# Tuning a minibinder against a polysaccharide deacetylase family protein

The starting design was an 85-residue helical minibinder, modelled against a polysaccharide deacetylase family protein from Actinomycetes.

Target sequence: MLSRTQVAPLLSDFGRRAQDQALHPQQRLDLSAPPVPSSSPTATPSPPNVPAVDCLHVKCVALTFDDGPGPYTASLLATLARHGARATFFVTGQNATYHADLIRQEAAAGHEIGNHSWSHPDLTRLSTRQAHDQLGRTDQAVQASIGRAPTLFRPPYGAQNAAVRAGAARPVILWSVDTQDWKYRDRVKVARTAIAQVRPGDIILMHDIHPTSVAAVPQILTTLKSRGYHFVSVSQLFGGAPLSAGTVYGDNPRAFGRN

Starting design: MKEYFRDLMENFDVESEYPGLNMFFFLESFIRWLYSREDGDEVIASPEFARFMEAAQRFFTGTGSLRGYFEEIQRAFFRLLDSLQ

Folding the sequences together gives this model.
């Protein structure tokens, strides 16, 4: 029968094999390679050299992922790196604490991290003090992992009012393309929905806690890149234009190519 | 947590770009949850957990069908999950 000390080296070996597979883009598990001494996979592949993107002169779109990190976030990071894409992760504080290593990996890969409350309540049903605590605890969790707090906020359920906006004390980010990934739970339908609706400057809502959402991303990236889109963080989407605290943003209506 | 991991396994997509990464992080998260349980050491010592880990090992080391190995993991996982208090 197994003990914790017998399980640890098995997990380490599985992690090493998974990481080796991620480094070989023609992905199958490399069953011919001898086992290597184990270490936990703590890093995604380094992103390709992605040049600065000027969203005033090329078509841009922002992929955004709510509710993570989760078990599928690492493979999403590998997919984004393979395709030279940047994204924005609106994380819950509970999951950021539980998966602090994935928060570090998101930041190290150059992705943006936003605040999605601590426990995902409807903030409009909370007192000002309770809502402030929800944001503050998540800011602290992200700060502890990467040395800085999120500068963007997305309310759970998109639920916000004047009090929530004032209490956020930063830009409030909604979306303009809802993939309904949480409802469909279908890789093909999620990808088709995003591809059919996207216009330059759009902010796409997805959830990396769903494996079907993560599995839809390669087709979204491939198809929209073939149409000339660049995938950027929400902050990059607005191209150095300052965003106002308490203002709600669903897209960039001034994005290149939007008409 | 039990229903959270059930949902993750039921919706696991072995045809995704990085099934090894997905499986590893699923295992890491699930085993960490098992460790947090009061009966964690008893679960780890159980025959259901041993069969689950053997199925996982074949997924990462086997030379046959990846889908076949995944289906073995899935069966062993649900037997293990159903054995928990």
């Amino acid at each position: 029968m197994l003990s914790r000390t017998q399980v640890a080296p098995l997990l380490s070996d599985f992690g090493r094999r998974a990481q080796d597979q991620a480094l070989h883009p023609q992905q199958r598990l490399d069953l011919s390679a001898p086992p290597v001494p184990s270490s936990s996979p703590t890093a995604t592949p380094s992103p390709p050299n992605v040049p600065a993107v000027d969203c005033l002169h090329v078509k841009c779109v922002a992929l955004t992922f709510d509710d993570g990190p989760g078990p599928y976030t690492a493979s999403l990071l590998a997919t984004l790196a393979r395709h030279g894409a940047r994204a924005t992760f609106f994380v819950t504080g509970q999951n950021a604490t539980y998966h602090a290593d994935l928060i570090r990996q998101e930041a190290a890969a150059g992705h943006e991290i936003g605040n999605h409350s601590w426990s995902h309540p409807d903030l409009t049903r909370l007192s000002t003090r309770q809502a402030h605590d929800q944001l503050g605890r998540t800011d602290q969790a992200v700060q502890a992992s990467i040395g800085r707090a999120p500068t963007l906020f997305r309310p759970p359920y998109g639920a916000q009012n004047a009090a929530v906006r004032a209490g956020a004390a930063r830009p409030v980010i909604l979306w303009s393309v809802d993939t309904q990934d949480w409802k469909y739970r279908d890789r093909v339908k999620v990808a088709r929905t995003a591809i059919a609706q996207v216009r330059p400057g759009d902010i796409i809502l997805m959830h990396d806690i769903h494996p079907t959402s993560v599995a839809a991303v390669p087709q979204i990236l491939t198809t929209l890149k073939s149409r000339g889109y660049h995938f950027v963080s929400v902050s990059q989407l607005f191209g150095g234009a300052p965003l106002s605290a308490g203002t709600v943003y669903g897209d960039n209506p001034r994005a290149f190519g939007r008409n | 947590m039990k229903e959270y991991f059930r949902d993750l396994m039921e919706n696991f997509d072995v045809e995704s770009e990085y099934p090894g990464l997905n499986m590893f992080f699923f295992l890491e998260s699930f085993i960490r949850w098992l460790y947090s349980r009061e009966d964690g050491d008893e679960v780890i010592a159980s025959p259901e957990f041993a069969r689950f880990m053997e199925a996982a090992q074949r997924f990462f080391t086997g030379t046959g069908s990846l889908r076949g190995y995944f289906e073995e993991i899935q069966r062993a996982f649900f037997r293990l999950l159903d054995s928990l208090q």

The binder's second helix ran through the interface, from L21 and F25 on the target's P71–S75 stretch to I31 on target V7 and L11. Its first helix and the following loop met target Y72, T79 and R82, while its third and fourth helices lay along the target's N-terminal segment.

All structures and effects described here are a model's predictions, plausible but untested by experiment. Each design was made from the running best, initially the starting design, and compared with it.

## 1. N11T/Q57F

Binder N11, in the first helix, rested on target P211, and binder Q57, in the fourth, on target F14. N11T/Q57F left the predicted hold on the target about as it was, and neither substitution was kept. The threonine only grazed target R185 and P211, while the phenylalanine still met F14. Placing a second ring there brought no evident benefit in this pairing.

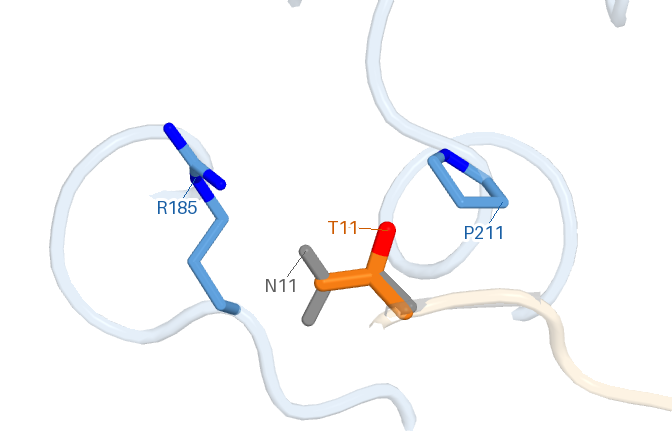
N11T beside target R185 and P211, with the old side chain in gray, the new one in orange and target residues in blue. Dashes in these pictures mark polar contacts in a single prediction; a bond that most other predictions lack is treated as absent in the text.

## 2. Y18F/F25L

Binder Y18, in the loop before the second helix, lay against target A22, S75, A78 and T79, and binder F25 against target P41, P71 and A74. For Y18F/F25L, the model expected binding to fall sharply, and the pair was dropped. The new F18 touched target A22, S75 and R82, L25 no longer reached target P41, and binder L21 lost target A18 and A22. Thinner packing probably mattered, though either substitution could have contributed.

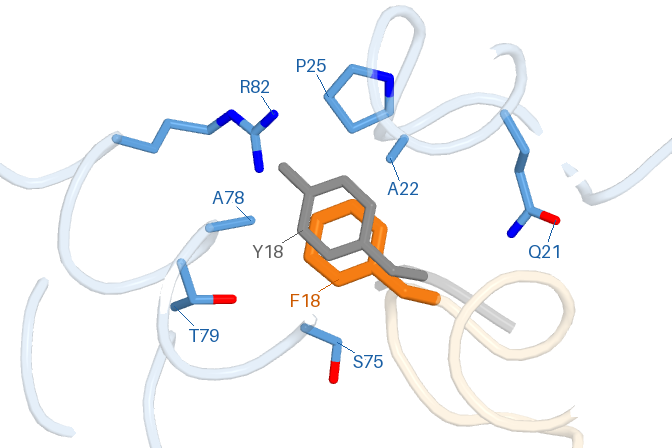
Y18F among target A22, S75, A78, T79 and R82.

## 3. G62S

Binder G62, in the loop after the fourth helix, just brushed target L31. Given G62S, the model expected essentially unaltered binding, so glycine stayed. The serine found no lasting partner, suggesting a peripheral position. Elsewhere, binder V14 and E15 gained polar contacts with target Q26 and R28, so added contacts alone did not make a better design.

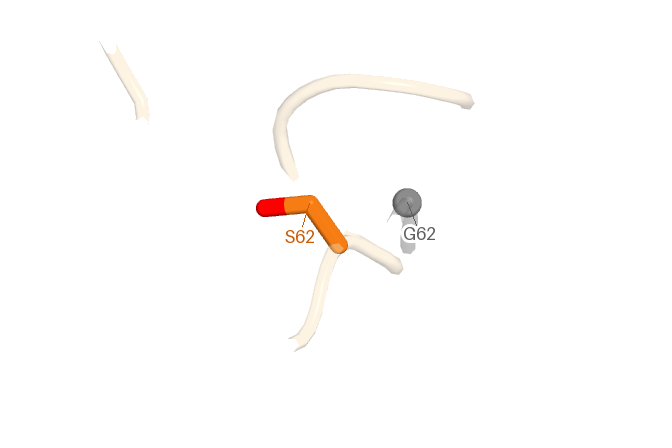
G62S, with no target residue near enough to be drawn.

## 4. F25I

The ring of binder F25 covered target P41, P71 and A74. Modelled in complex with the target, the F25I variant was seemingly a much weaker binder and was set aside. Isoleucine retained only target P71, and binder L8 lost its packing against target Y72. Aromatic rings stack well on prolines, and a short, branched side chain probably could not span this surface.

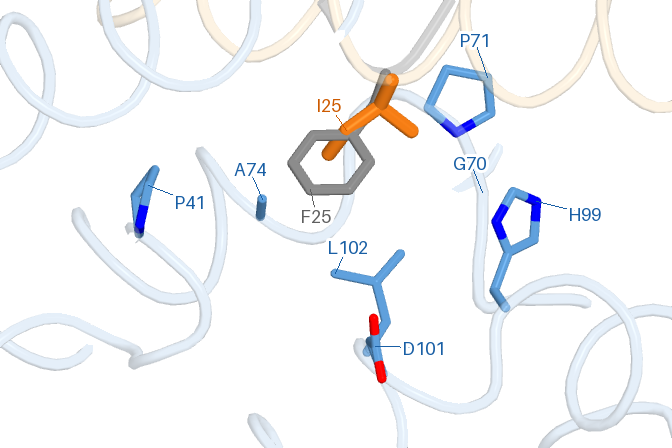
F25I with target P41, P71, A74 and their neighbours.

## 5. I44K/F49R

Binder I44, in the third helix, touched target L2 and S3, and binder F49, in the fourth, touched target L2 and V7. According to the prediction, I44K/F49R made the binder far worse at holding the target, and it was discarded. Neither new side chain made a stable contact, the binder shifted, and its second helix lost contacts with target R4, L11 and F14. Charges likely suited this nonpolar patch poorly, although their separate effects were unresolved.

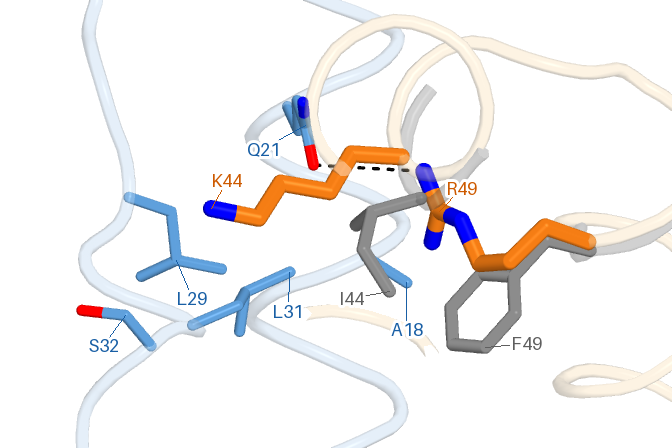
I44K/F49R near target A18, Q21, L29, L31 and S32, with the old binder laid onto the new pose.

## 6. E17Y/S29N

Binder loop residue E17 formed a salt bridge with target R82, hydrogen-bonded to T79 and touched P218. In the second helix, the backbone of binder S29 bonded to target Y98. E17Y/S29N left the modelled hold far looser than that of the running best and was not kept. The binder sat differently, with the tyrosine against target R28 and the asparagine lacking a steady partner. Losing the glutamate's polar contacts was a plausible cause, but S29N may have shared the blame.

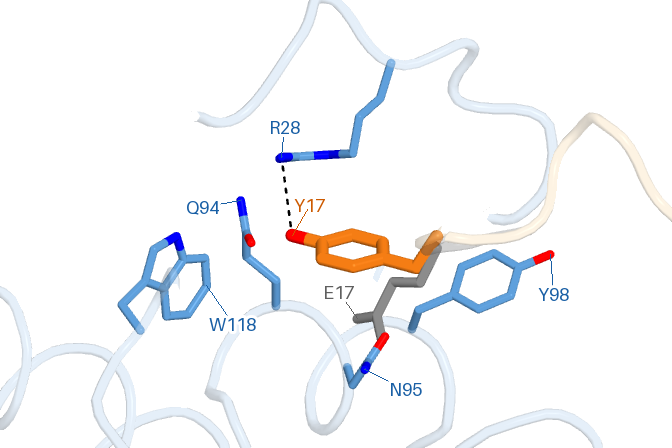
E17Y with target R28, Q94, N95, Y98 and W118, the old binder overlaid on the new pose.

## 7. Y18S/I31L

Binder Y18 spanned target A22, S75, A78 and T79, while binder I31 sat on target V7 and L11. For Y18S/I31L, the model expected a steep fall in binding, so the running best stood. The leucine preserved the isoleucine's contacts, but the serine scarcely reached target A22. Binder L21 and N22 also lost target S75, and binder L8 its packing on target Y72. This pattern pointed toward the missing ring without isolating it.

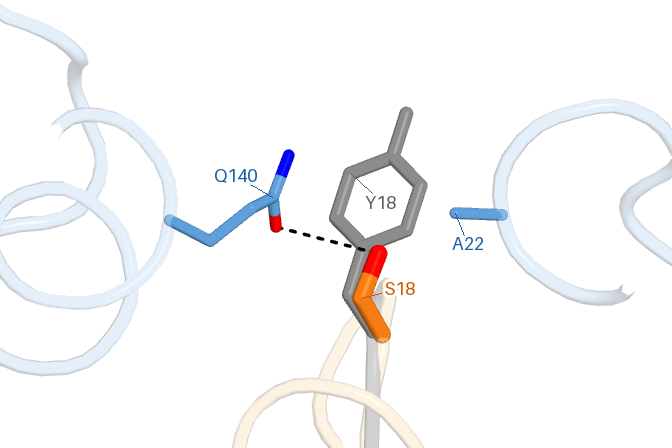
Y18S with target A22 and Q140, the old binder superimposed on the new pose.

## 8. P19Y

Binder P19, at the start of the second helix, made only glancing contact with target Q21. Given P19Y, the model expected greatly diminished binding, and proline was retained. The tyrosine lay against target Q21 and R28 and bonded to the backbone of L29, but binder E17 lost its hydrogen bond to target T79 while gaining a backbone bond to target Q21. Proline's rigidity may have helped position the preceding loop.

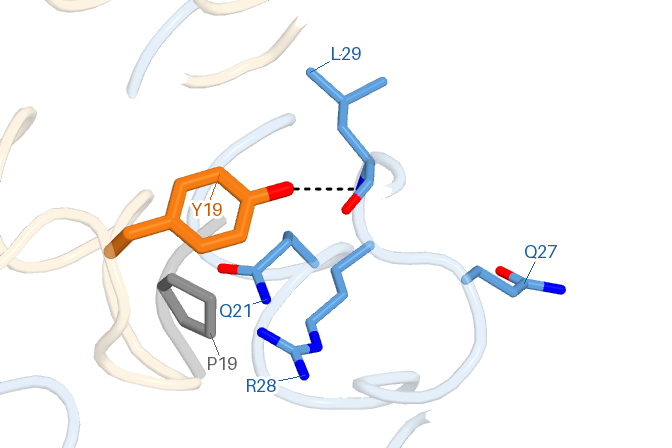
P19Y beside target Q21, Q27, R28 and L29.

## 9. E17K

Binder E17 paired with target R82 and also met T79 and P218. In the modelled complex, the E17K variant appeared to be a far weaker binder and was rejected. The pose shifted, the lysine merely skimmed target D101, and binder L8 and Y18 lost packing. Reversing the charge opposite an arginine probably dislodged the loop, consistent with the rearrangement in design 6, which also lacked the glutamate.

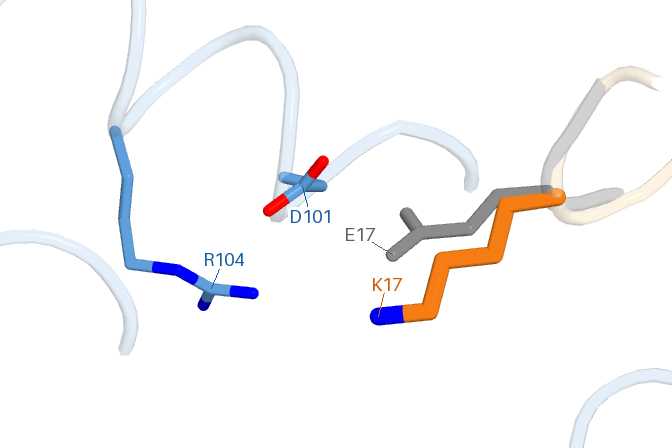
E17K near target D101 and R104, with the old binder laid onto the new pose.

## 10. L8V

Binder L8, in the first helix, nestled against target P71 and Y72, its backbone bonding to the latter. According to the prediction, L8V made the binder much worse at holding the target, so leucine stayed. Valine kept only target P71, and the binder's contacts around target Y98 rearranged. It was probably too short to reach target Y72, and it also suits helices less well than leucine.

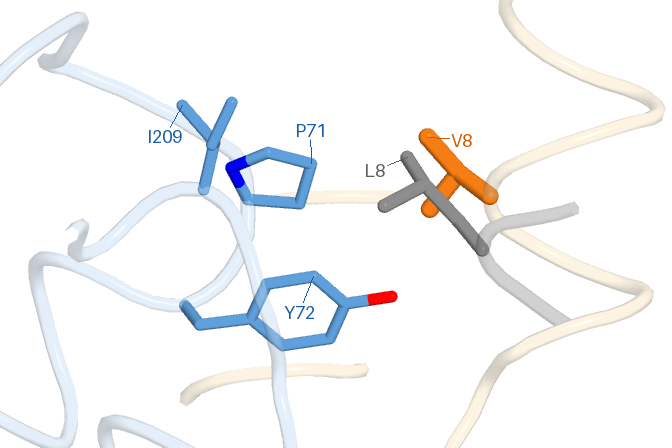
L8V with target P71, Y72 and I209.

## 11. Y18H

The ring of binder Y18 bridged target A22 and the helix carrying S75, A78 and T79. Y18H left the predicted hold looser than that of the running best and was not adopted. Histidine maintained these contacts except for target T79. A smaller, more polar ring seemed only a partial replacement on this patch of small side chains.

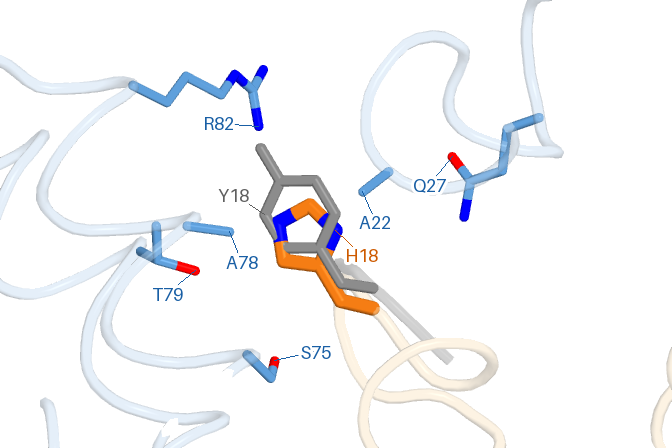
Y18H among target A22, S75, A78, T79 and R82.

## 12. Y18F/F25W

Binder Y18 touched target A22, S75, A78 and T79, and binder F25 touched target P41, P71 and A74. For Y18F/F25W, the model expected binding to rise, and this design became the running best. The new F18 kept the tyrosine's contacts and added target R82. W25 lay on target P71 and A74 and extended to D101 and L102, though no longer to P41.

Design 2 differed from this one only in having leucine at position 25, so tryptophan was strongly favored over leucine, probably for its broad ring. How the gain over the starting design divided between Y18F and F25W remained unknown.

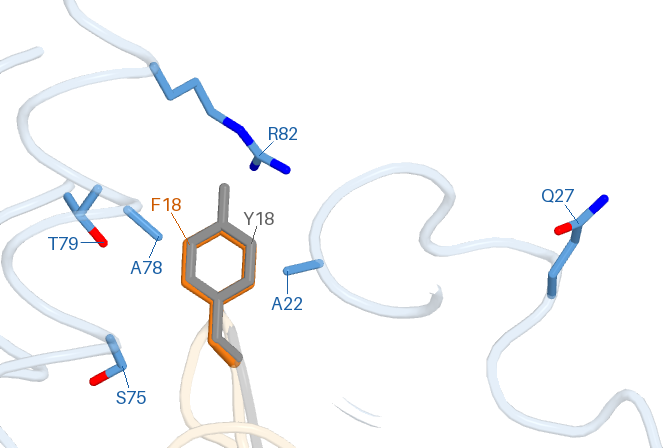
Y18F with target A22, Q27, S75, A78, T79 and R82.

## 13. S29K

Binder S29 hydrogen-bonded to target Y98 through its backbone. Given S29K, the model expected sharply diminished binding, and serine was kept. The lysine preserved that bond and added packing against target Y98 and H99, so the contacts did not explain the loss. Its bulk or charge may have been hard to accommodate.

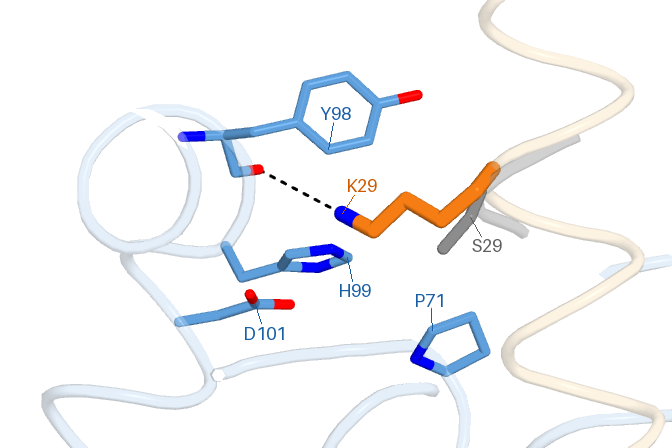
S29K beside target P71, Y98, H99 and D101.

## 14. W25M/Y35W

Binder W25 covered target P71, A74, D101 and L102. Farther along the helix, binder Y35 met target R4 through packing and a backbone hydrogen bond. Modelled with the target, the W25M/Y35W variant was seemingly a weaker binder and went no further. The methionine lost target D101, while W35 kept target R4 and added V7. The result fitted a preference for a ring at position 25, although Y35W was never tested alone.

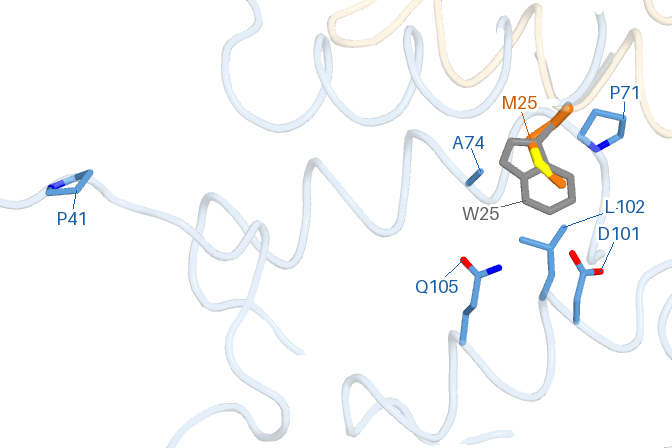
W25M among target P41, P71, A74, D101, L102 and Q105.

## 15. Y4M

Binder Y4, in the first helix, lightly touched target G70, P71 and H99. According to the prediction, Y4M made the binder worse at holding the target, so tyrosine remained. Methionine made no persistent contact. Such faint contacts explained little, but the ring may have shielded the edge of the interface or steadied the binder's fold.

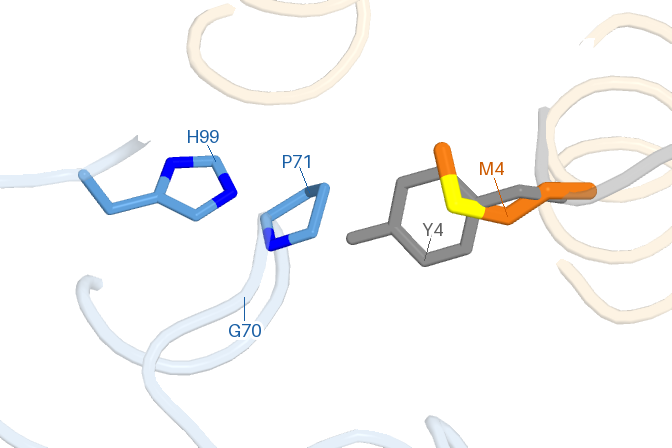
Y4M near target G70, P71 and H99.

## 16. L21Q

Binder L21, early in the second helix, sat between target A18, A22 and S75. L21Q left the computed hold far looser than that of the running best and was dropped. Glutamine still touched the alanines but lost target S75, and binder S29 lost its bond to target Y98. A polar amide was probably costly to bury against these methyl groups.

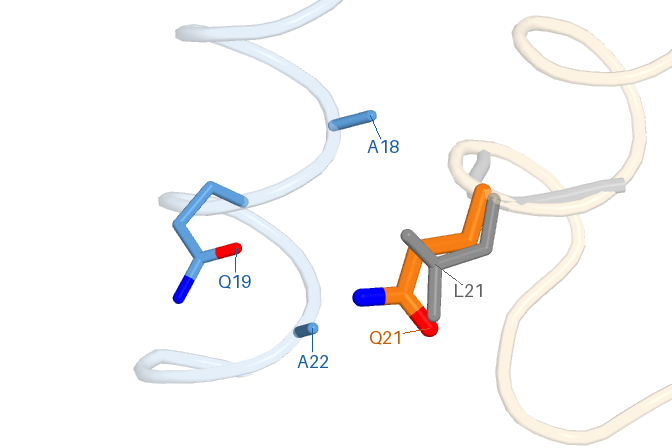
L21Q with target A18, Q19 and A22, the old binder overlaid on the new pose.

## 17. D13S

Binder loop residue D13 had formed a salt bridge with target R187 in the starting design, but in the running best it only brushed target R187, P211 and A215. For D13S, the model expected binding to rise, and the substitution was carried forward. The serine just grazed target P211, while binder F24 gained packing on target L11. The local contacts offered no clear reason, though shedding a poorly paired charge may have let the binder settle.

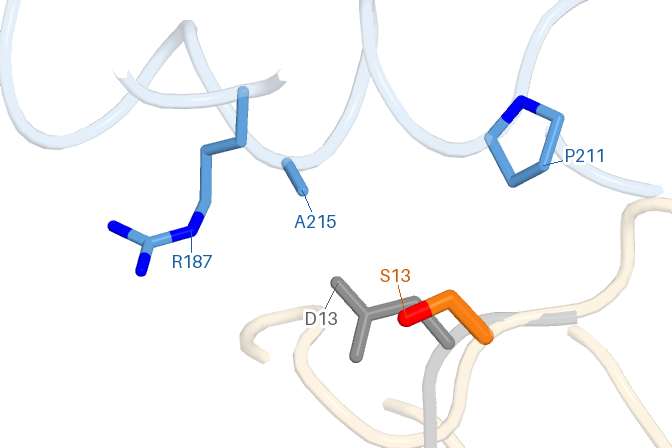
D13S beside target R187, P211 and A215.

## The resulting design

The best design overall was D13S/Y18F/F25W, predicted to bind far better than the starting design, with a confidently modelled interface.

Final design: MKEYFRDLMENFSVESEFPGLNMFWFLESFIRWLYSREDGDEVIASPEFARFMEAAQRFFTGTGSLRGYFEEIQRAFFRLLDSLQ

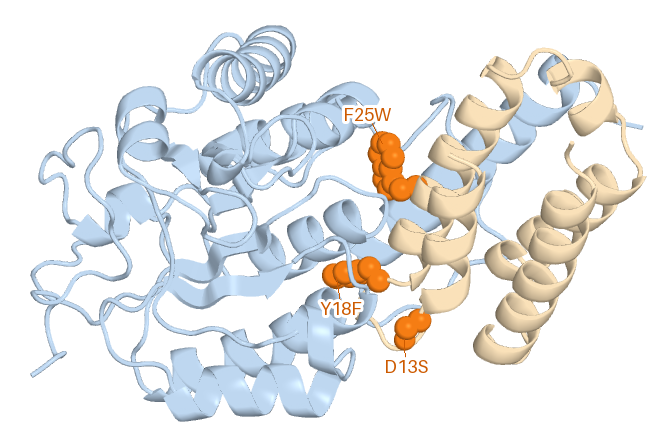
The whole final complex, with the target in pale blue, the binder in pale orange and the side chains of D13S/Y18F/F25W as orange spheres.

## What this target wants from a binder

The predictions favored a nonpolar, ring-rich core against the target's P71–T79 stretch and nearby A18 and A22. On the binder, that meant leucines at 8 and 21, a six-membered aromatic ring at 18 and a large aromatic at 25, with F18 and W25 the best pairing tried. Around this core, they favored glutamate at 17 facing target R82, proline at 19, tyrosine at 4 and small serines at 13 and 29. Binder F24, I31, I44, F49, M53 and F60 supplied another hydrophobic surface along the target's N-terminal segment, though none was varied alone.

The predictions argued against shortening binder position 8, removing the ring at 18 or 25, making 21 polar, placing lysine at 17 or 29, or charging 44 and 49 together. They favored preserving the fit of the core over simply collecting extra contacts at its edges.